Mutating a nanobody against a Tsarbombavirus HTH binding protein

The target was the HTH binding protein from Tsarbombavirus: MFTMTNKKAAKSTATPKRMKKYRMDKGLTIYDLAKRLGVDHSSICNWENGQKYPRRGNLMALEDVLEASYRELFEDLTPEEIVEIDDRRYKRGQA

The starting nanobody, numbered sequentially along its chain, was: QVQLQESGGGLVQAGGSLRLSCTTSGLTGSNIVDSWFRQAPGEEREFVGAIIVSDGTADYADSVKGRFTISRDNAKNTFYLQMNSLKTEDTAVYYCAAVELEDDGDLRFRGYWGQGTQVTVSS

The predicted pose of the binder on its target:
């Protein structure tokens, strides 16, 4: 295990944003959403992990596509939401 | 190579208490969510509770709030589910799970599951 060095530790402590849940609920991949908004997929990743926030124009487009307000989209995921998102990948069961 | 193993299940009378343990190995991330799920025969697996280890933020299913508590002993690489005021409807196989929140670019959740331990609450 390690101690984080001086590199941008802020990225490692960011809490995932509820935007991720709204996107997944719509059945959109990161690439699907990026294409619809006309942005690079890394922008979607950075917004969902709380590392960056979209500027006004992209924020309004996000609200339209995901049908949720910016306040809802950028709340932190709760512990239950985090584990439920993970569980979707294994919902048919166990290995 | 991450492994999770539950222990502490068994038979208990309604109104009683039981503590389950989840011993982890190979889990090295700094941003982890500990969780418990349960599954009764013929039912879908259901959420019991989860806690973000770094700040203690926790959620519990409404059916167990006030009766069940998750805790952790980092020295033993073990987290627990304390179950109080047990009811017959708490009878199920209990699974521990852990989610590592990756911090590289595409923020990825990596989830791991234990094998399950039976809890039976008799009236």
């Amino acid at each position: 295990m390690f101690t984080m060095t001086n590199k941008k530790a802020a990225k490692s402590t960011a809490t995932p944003k509820r935007m991720k849940k709204y996107r997944m609920d719509k059945g959109l991949t990161i690439y699907d959403l990026a294409k619809r908004l006309g942005v690079d997929h890394s922008s979607i990743c950075n917004w969902e992990n709380g590392q960056k926030y979209p500027r006004r124009g992209n924020l309004m487009a996000l609200e339209d596509v995901l049908e949720a307000s910016y306040r809802e989209l950028f709340e932190d995921l709760t512990p239950e939401e985090i584990v439920e998102i993970d569980d979707r990948r294994y919902k048919r069961g166990q290995a | 190579q991450v492994q999770l193993q539950e222990s502490g299940g068994g038979l208990v009378q309604a109104g009683g208490s039981l503590r389950l343990s989840c011993t982890t190995s190979g889990l090295t991330g700094s941003n982890i969510v500990d969780s418990w799920f349960r599954q009764a025969p013929g039912e879908e697996r259901e959420f019991v509770g989860a806690i973000i280890v770094s700040d203690g933020t926790a959620d519990y299913a409404d059916s167990v709030k006030g009766r069940f508590t998750i805790s952790r002993d980092n020295a033993k690489n073990t987290f627990y589910l304390q179950m109080n005021s047990l009811k017959t409807e708490d009878t199920a196989v209990y699974y521990c799970a852990a989610v590592e929140l990756e911090d590289d670019g595409d923020l990825r959740f990596r989830g791991y599951w234990g094998q399950g331990t039976q809890v039976t609450v008799s009236s």

Every structure and every effect on binding described here was computed, and none was measured.

We begin with A50V, in CDR2 of the starting nanobody, our first template. The alanine rested against target P79 and V83. The predicted binding outlook was strongly negative, and the variant could not be placed reliably on the target. Valine adds only two methyl groups, so this spot probably had very little room to spare.

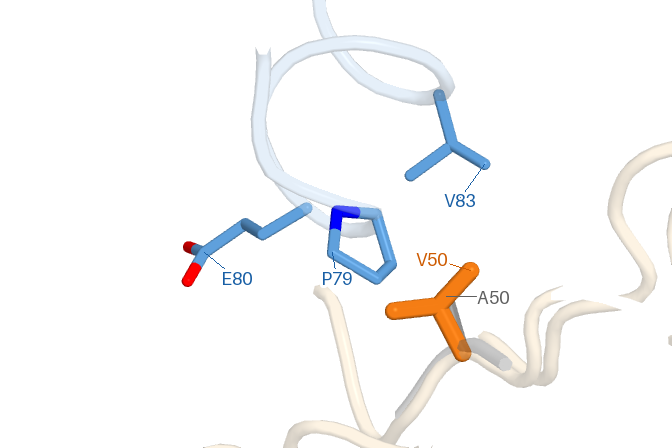
A50V laid onto the template's pose near target P79, E80 and V83, with the old side chain in gray, the new one in orange and target residues in blue. Dashes in these pictures mark polar contacts in a single prediction; a bond that most other predictions lack is treated as absent in the text.

The next design carried D59W, also in CDR2. The aspartate hydrogen-bonded to target T78 and the backbone of E80 and lay against P79 and E80, despite sharing the charge of E80. Incorporating D59W was predicted to reduce affinity sharply. No credible complex emerged. A bulky indole presumably could not replace a small hydrogen-bond acceptor at the start of this target helix.

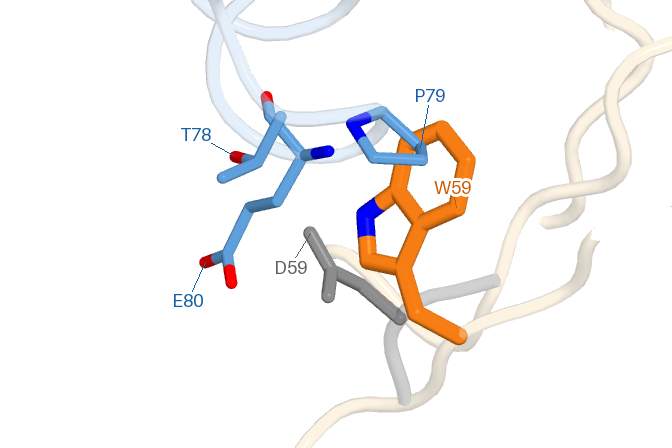
D59W laid onto the template's pose beside target T78, P79 and E80.

Now consider three CDR3 mutations together: G105L, D106N and F109M. The backbone of G105 bonded to target N49, and D106 touched target C45. F109 lay among target P16, K20, I82, I85 and D86, with a backbone bond to R89. The prediction was essentially no change in binding, so the template stayed. L105 and N106 only grazed the target, while M109 kept the phenylalanine's partners except P16. Methionine, being large and hydrophobic, seems to have been a passable substitute here.

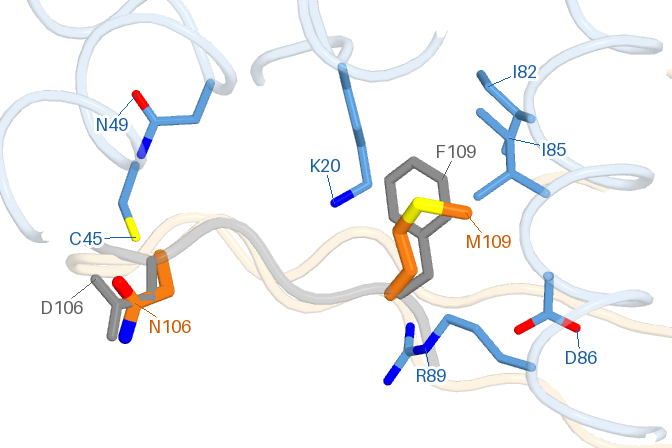
F109M and D106N with target K20, C45, N49, I82, I85, D86 and R89.

Staying in CDR3, we come to L107Y with G111Y. L107 touched target P16 and N49, and the backbone of G111 bonded to target D86. Against the target, this variant was predicted to perform about on par with the template, and it was not kept. The pose shifted, with Y107 meeting target C45 and Y111 touching target V83 and bonding to the backbone of I82 and I85. Binder D59 lost its bond to target T78, so gains and losses may have cancelled.

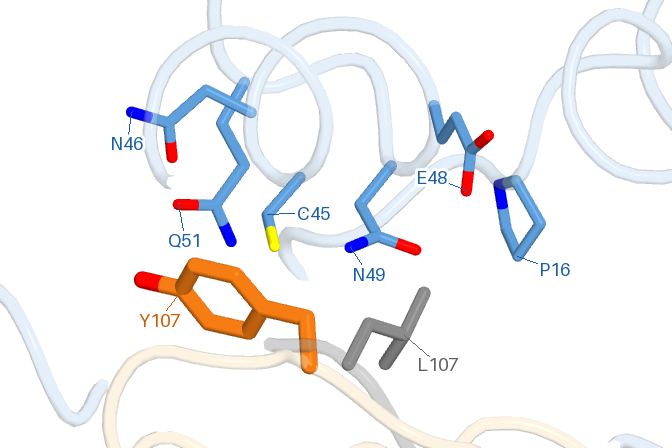
L107Y with target P16, C45, N46, E48, N49 and Q51.

Another CDR3 pair was V99I and D103P. V99 sat against target V83 and D86, while D103 only brushed target K11 and S12. Bearing these substitutions, the binder was predicted to bind more strongly, and it became the template. I99 now reached target I82 as well, and P103 lay loosely near target N49 and Q51. The longer side chain may have filled space along the helix, and proline may have stiffened the loop, but we cannot divide the credit.

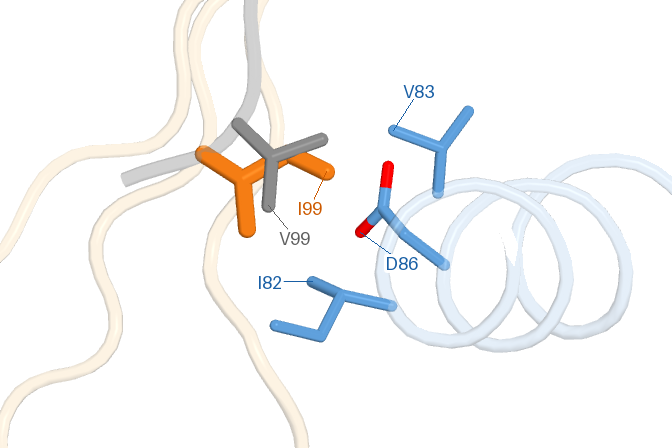
V99I beside target I82, V83 and D86.

On that template came S30R in CDR1 and L101W in CDR3. S30 had scarcely reached target T13, and L101 touched target P16 and I82. The computed binding outlook was positive, and both mutations were carried forward. R30 hydrogen-bonded to the backbone of target A14, and W101 spread across target A14, T15, P16 and N49. Although binder N31 lost its contacts, the two larger side chains together appear to have gripped the target's N-terminal loop better.

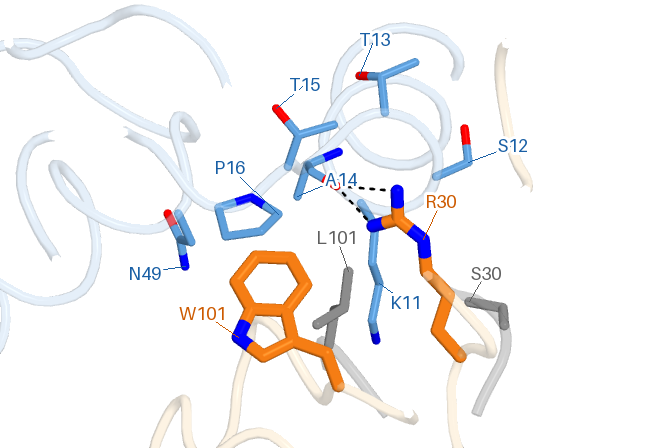
L101W and S30R with target K11 through P16 and N49.

The following design combined R30Y with A50F. R30 held that bond to the backbone of target A14, and A50 touched target P79. Incorporating the pair was predicted to cut affinity drastically, and no dependable pose was found. Remember that even valine had been poorly tolerated at position 50. Crowding by phenylalanine is therefore a plausible cause, though losing the arginine may also have mattered.

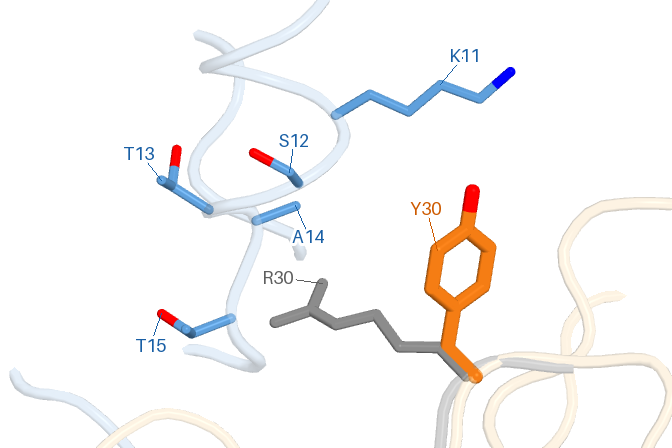
R30Y laid onto the template's pose near target K11, S12, T13, A14 and T15.

Next was T57R in CDR2, where the threonine leaned on target P79. The prediction for T57R was a worse binder. The arginine did form a salt bridge with target D76, but binder I32 lost target I82, and binder P103 lost target A14 and N49. An attractive charge pair apparently did not repay the contacts given up elsewhere.

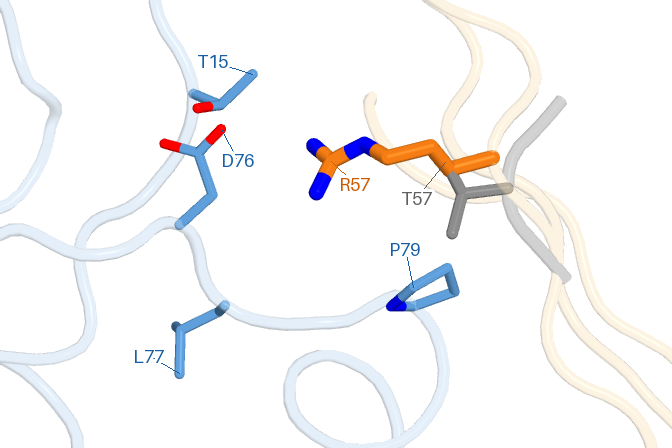
T57R with target T15, D76, L77 and P79.

D59S, I99M and F109Q then changed CDR2 and CDR3 at once. D59 bonded to target T78 and E80, I99 lay on target I82, V83 and D86, and F109 touched target P16, K20, L77, I82 and I85. Against the target, the variant was predicted to perform far worse than the template, with no trustworthy binding mode. Shortening the aspartate or putting a polar amide into a largely hydrophobic site could each have been costly, but no single mutation can be blamed.

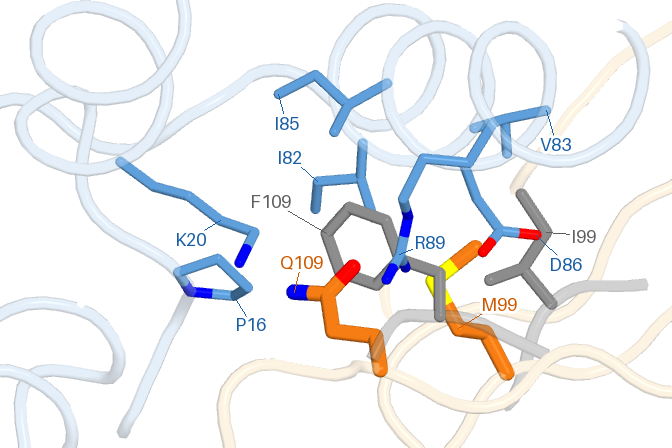
F109Q and I99M with target P16, K20, I82, V83, I85, D86 and R89.

D106S altered a CDR3 residue that had no consistent contact with the target in this template. Bearing the serine, the binder was predicted to bind much less strongly, and its placement became uncertain. The contacts do not explain this. The aspartate may have supported the loop's shape, a job that the similarly shaped asparagine could perhaps do in the earlier design.

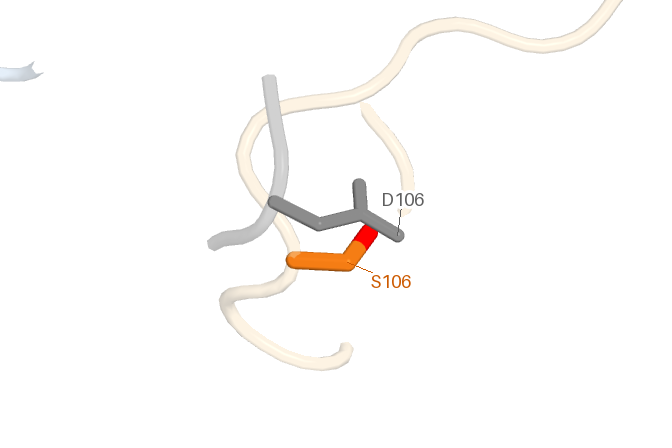
D106S laid onto the template's pose, with no target residue near enough to be drawn.

We turn to V33T in CDR1 and A58L in CDR2. V33 touched target I82, and A58 was only marginally in contact with target P79. The modelled binding outlook was very negative, without a convincing pose. Threonine would put a hydroxyl against a hydrophobic surface, and leucine would add bulk beside binder D59. Either might have been responsible.

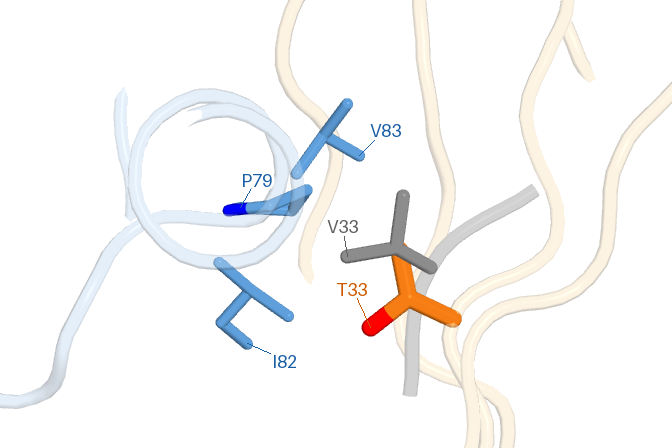
V33T near target P79, I82 and V83.

Then came G111S, at the CDR3 glycine whose backbone bonded to target D86. Incorporating G111S was expected to reduce affinity, and the template was retained. The serine hydrogen-bonded to target D86 and Y90, but binder R30 and P103 lost their hold on target A14, and P103 its bond to target N49. The cost seems to have arisen across the interface, away from the serine itself.

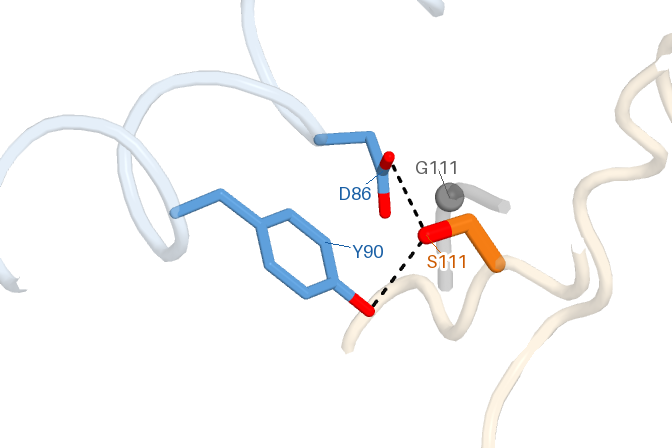
G111S with target D86 and Y90.

G111S appeared again, this time with I52Q in CDR2 and D104Y in CDR3. I52 touched target P79, D104 formed a salt bridge with target K11, and G111 had its backbone bond to target D86. The prediction was a better binder, and all three entered the template. S111 bonded to target D86, Q52 skimmed target L77, P79 and I82, and Y104 had no persistent partner. Binder V33 gained target P79 as binder T57 lost it. These contacts do not readily explain the gain. Since the serine alone had been unfavorable, the benefit probably came from the other mutations or from the combination.

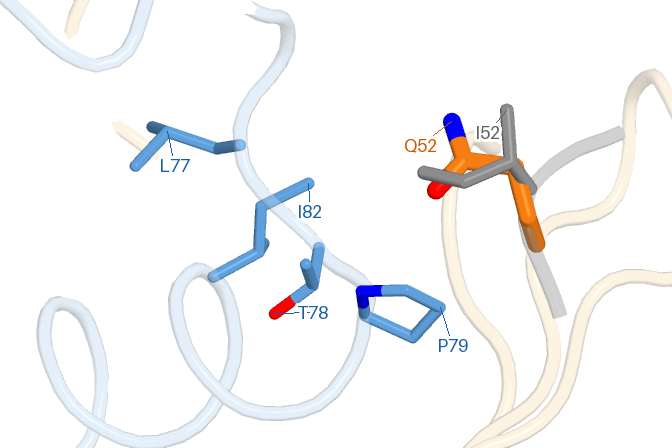
I52Q with target L77, T78, P79 and I82.

Y104I and R110K followed, both in CDR3. Y104 made no lasting contact, and R110 only brushed target D86 and R89. Against the target, this variant was predicted to perform worse than the template. I104 just reached target N49, and K110 just reached target D86. Meanwhile binder R30, L107 and F109 lost contacts with target A14, C45 and K20, respectively. Residues at the margin may thus have helped to position those that did the binding.

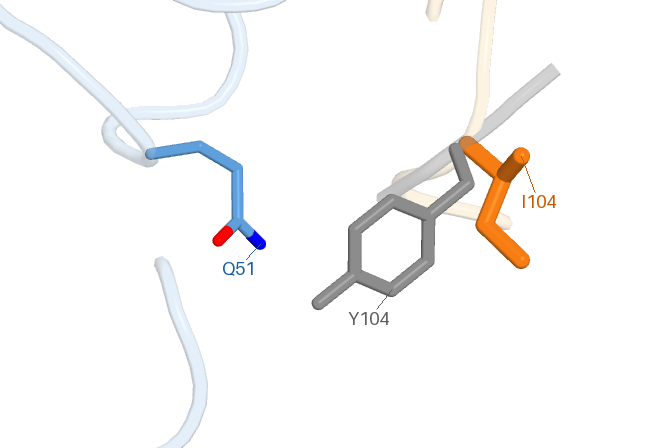
Y104I near target Q51.

With D59K we return to the aspartate that bonded to target T78 and the backbone of E80, close to the negative side chain of E80. Bearing the lysine, the binder was predicted to bind far less strongly. K59 still touched target P79 and E80, but both hydrogen bonds were gone. Notice that lysine removed the like-charge pairing, yet it cannot accept a hydrogen bond from a backbone amide. Those bonds probably mattered more than charge matching, which also fits the tryptophan result.

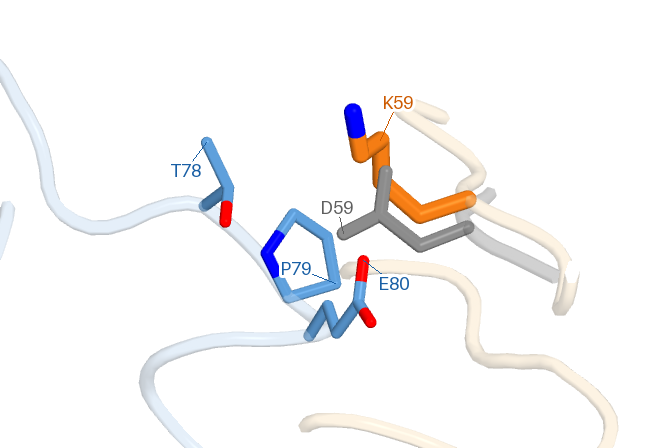
D59K with target T78, P79 and E80.

Next, I99V and W101F made two CDR3 side chains smaller. I99 touched target I82, V83 and D86, and W101 covered target A14, T15, P16 and N49. The predicted binding outlook was strongly negative. V99 kept only target I82, F101 no longer reached target A14, and binder L107 lost target K20 and C45. Both positions had grown in earlier improvements, which suggests that filling this space mattered, although neither was changed alone.

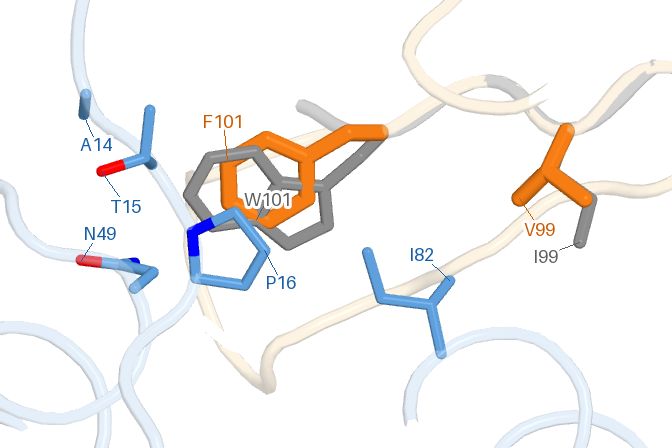
W101F and I99V, with the template laid onto the new pose, near target A14, T15, P16, N49 and I82.

L107G removed a CDR3 side chain that touched target C45, at a residue whose backbone bonded to target K20. Incorporating L107G was predicted to boost affinity, and this became the template. G107 kept the bond to target K20. The backbones of binder D106 and G105 gained bonds to target K20 and N49, respectively, and binder P103 switched its backbone bond from target N49 to Q51. Glycine's flexibility probably let the loop settle where its main chain could engage the target.

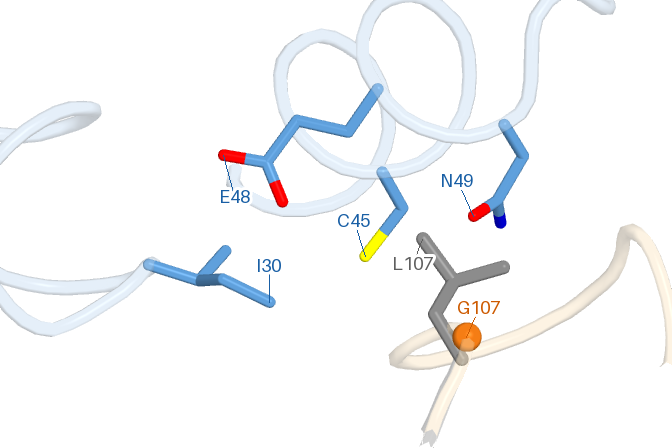
L107G with target I30, C45, E48 and N49.

G107E was then paired with F109M. G107 had its backbone bond to target K20, and F109 touched target P16, K20, L77, I82, I85 and D86 and bonded to R89. The prediction was a much worse binder. E107 touched target I30 but lost the K20 bond, and M109 kept only target I82, I85 and D86. Methionine had been tolerated in an earlier combination, so the glutamate is a natural suspect, but this template may also have depended more on the aromatic ring.

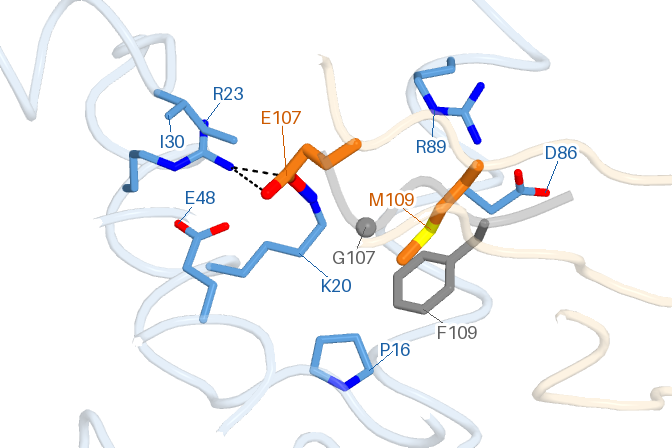
F109M and G107E with target P16, K20, R23, I30, E48, D86 and R89.

The best design was therefore the template that introduced L107G. It carried S30R, I52Q, V99I, L101W, D103P, D104Y, L107G and G111S, had a confidently modelled interface, and was predicted to bind far better than the starting nanobody.

Its sequence was: QVQLQESGGGLVQAGGSLRLSCTTSGLTGRNIVDSWFRQAPGEEREFVGAIQVSDGTADYADSVKGRFTISRDNAKNTFYLQMNSLKTEDTAVYYCAAIEWEPYGDGRFRSYWGQGTQVTVSS

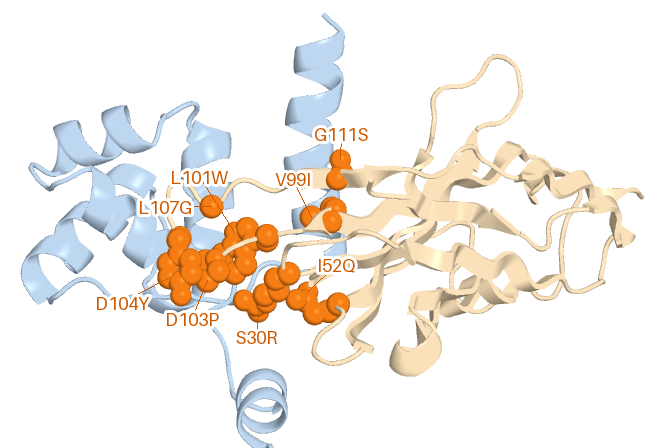
The whole final complex, with the target in pale blue, the binder in pale orange and side chains that differ from the start as orange spheres.

So what did this target want? The predictions favored hydrophobic cover for its helix around P79, I82 and V83, supplied by binder I32, V33, F37, F47 and I99, with a small alanine at position 50. They favored aspartate at binder 59, hydrogen-bonding to target T78 and the backbone of E80. Large aromatics suited binder 101, over target A14 to P16, and binder 109, between target P16, K20 and that helix. Binder R30 and S111 added hydrogen bonds to target A14 and D86, though the serine was favorable only in combination. Glycine at binder 107 was preferred, with the CDR3 backbone bonding to target K20, N49 and Q51.

The predictions argued against enlarging binder position 50, replacing D59, or shrinking positions 99 and 101 together. They also cautioned against adding a salt bridge at the expense of existing contacts, and against assuming that a loop residue such as binder D106 was free to change because it made no steady contact with the target.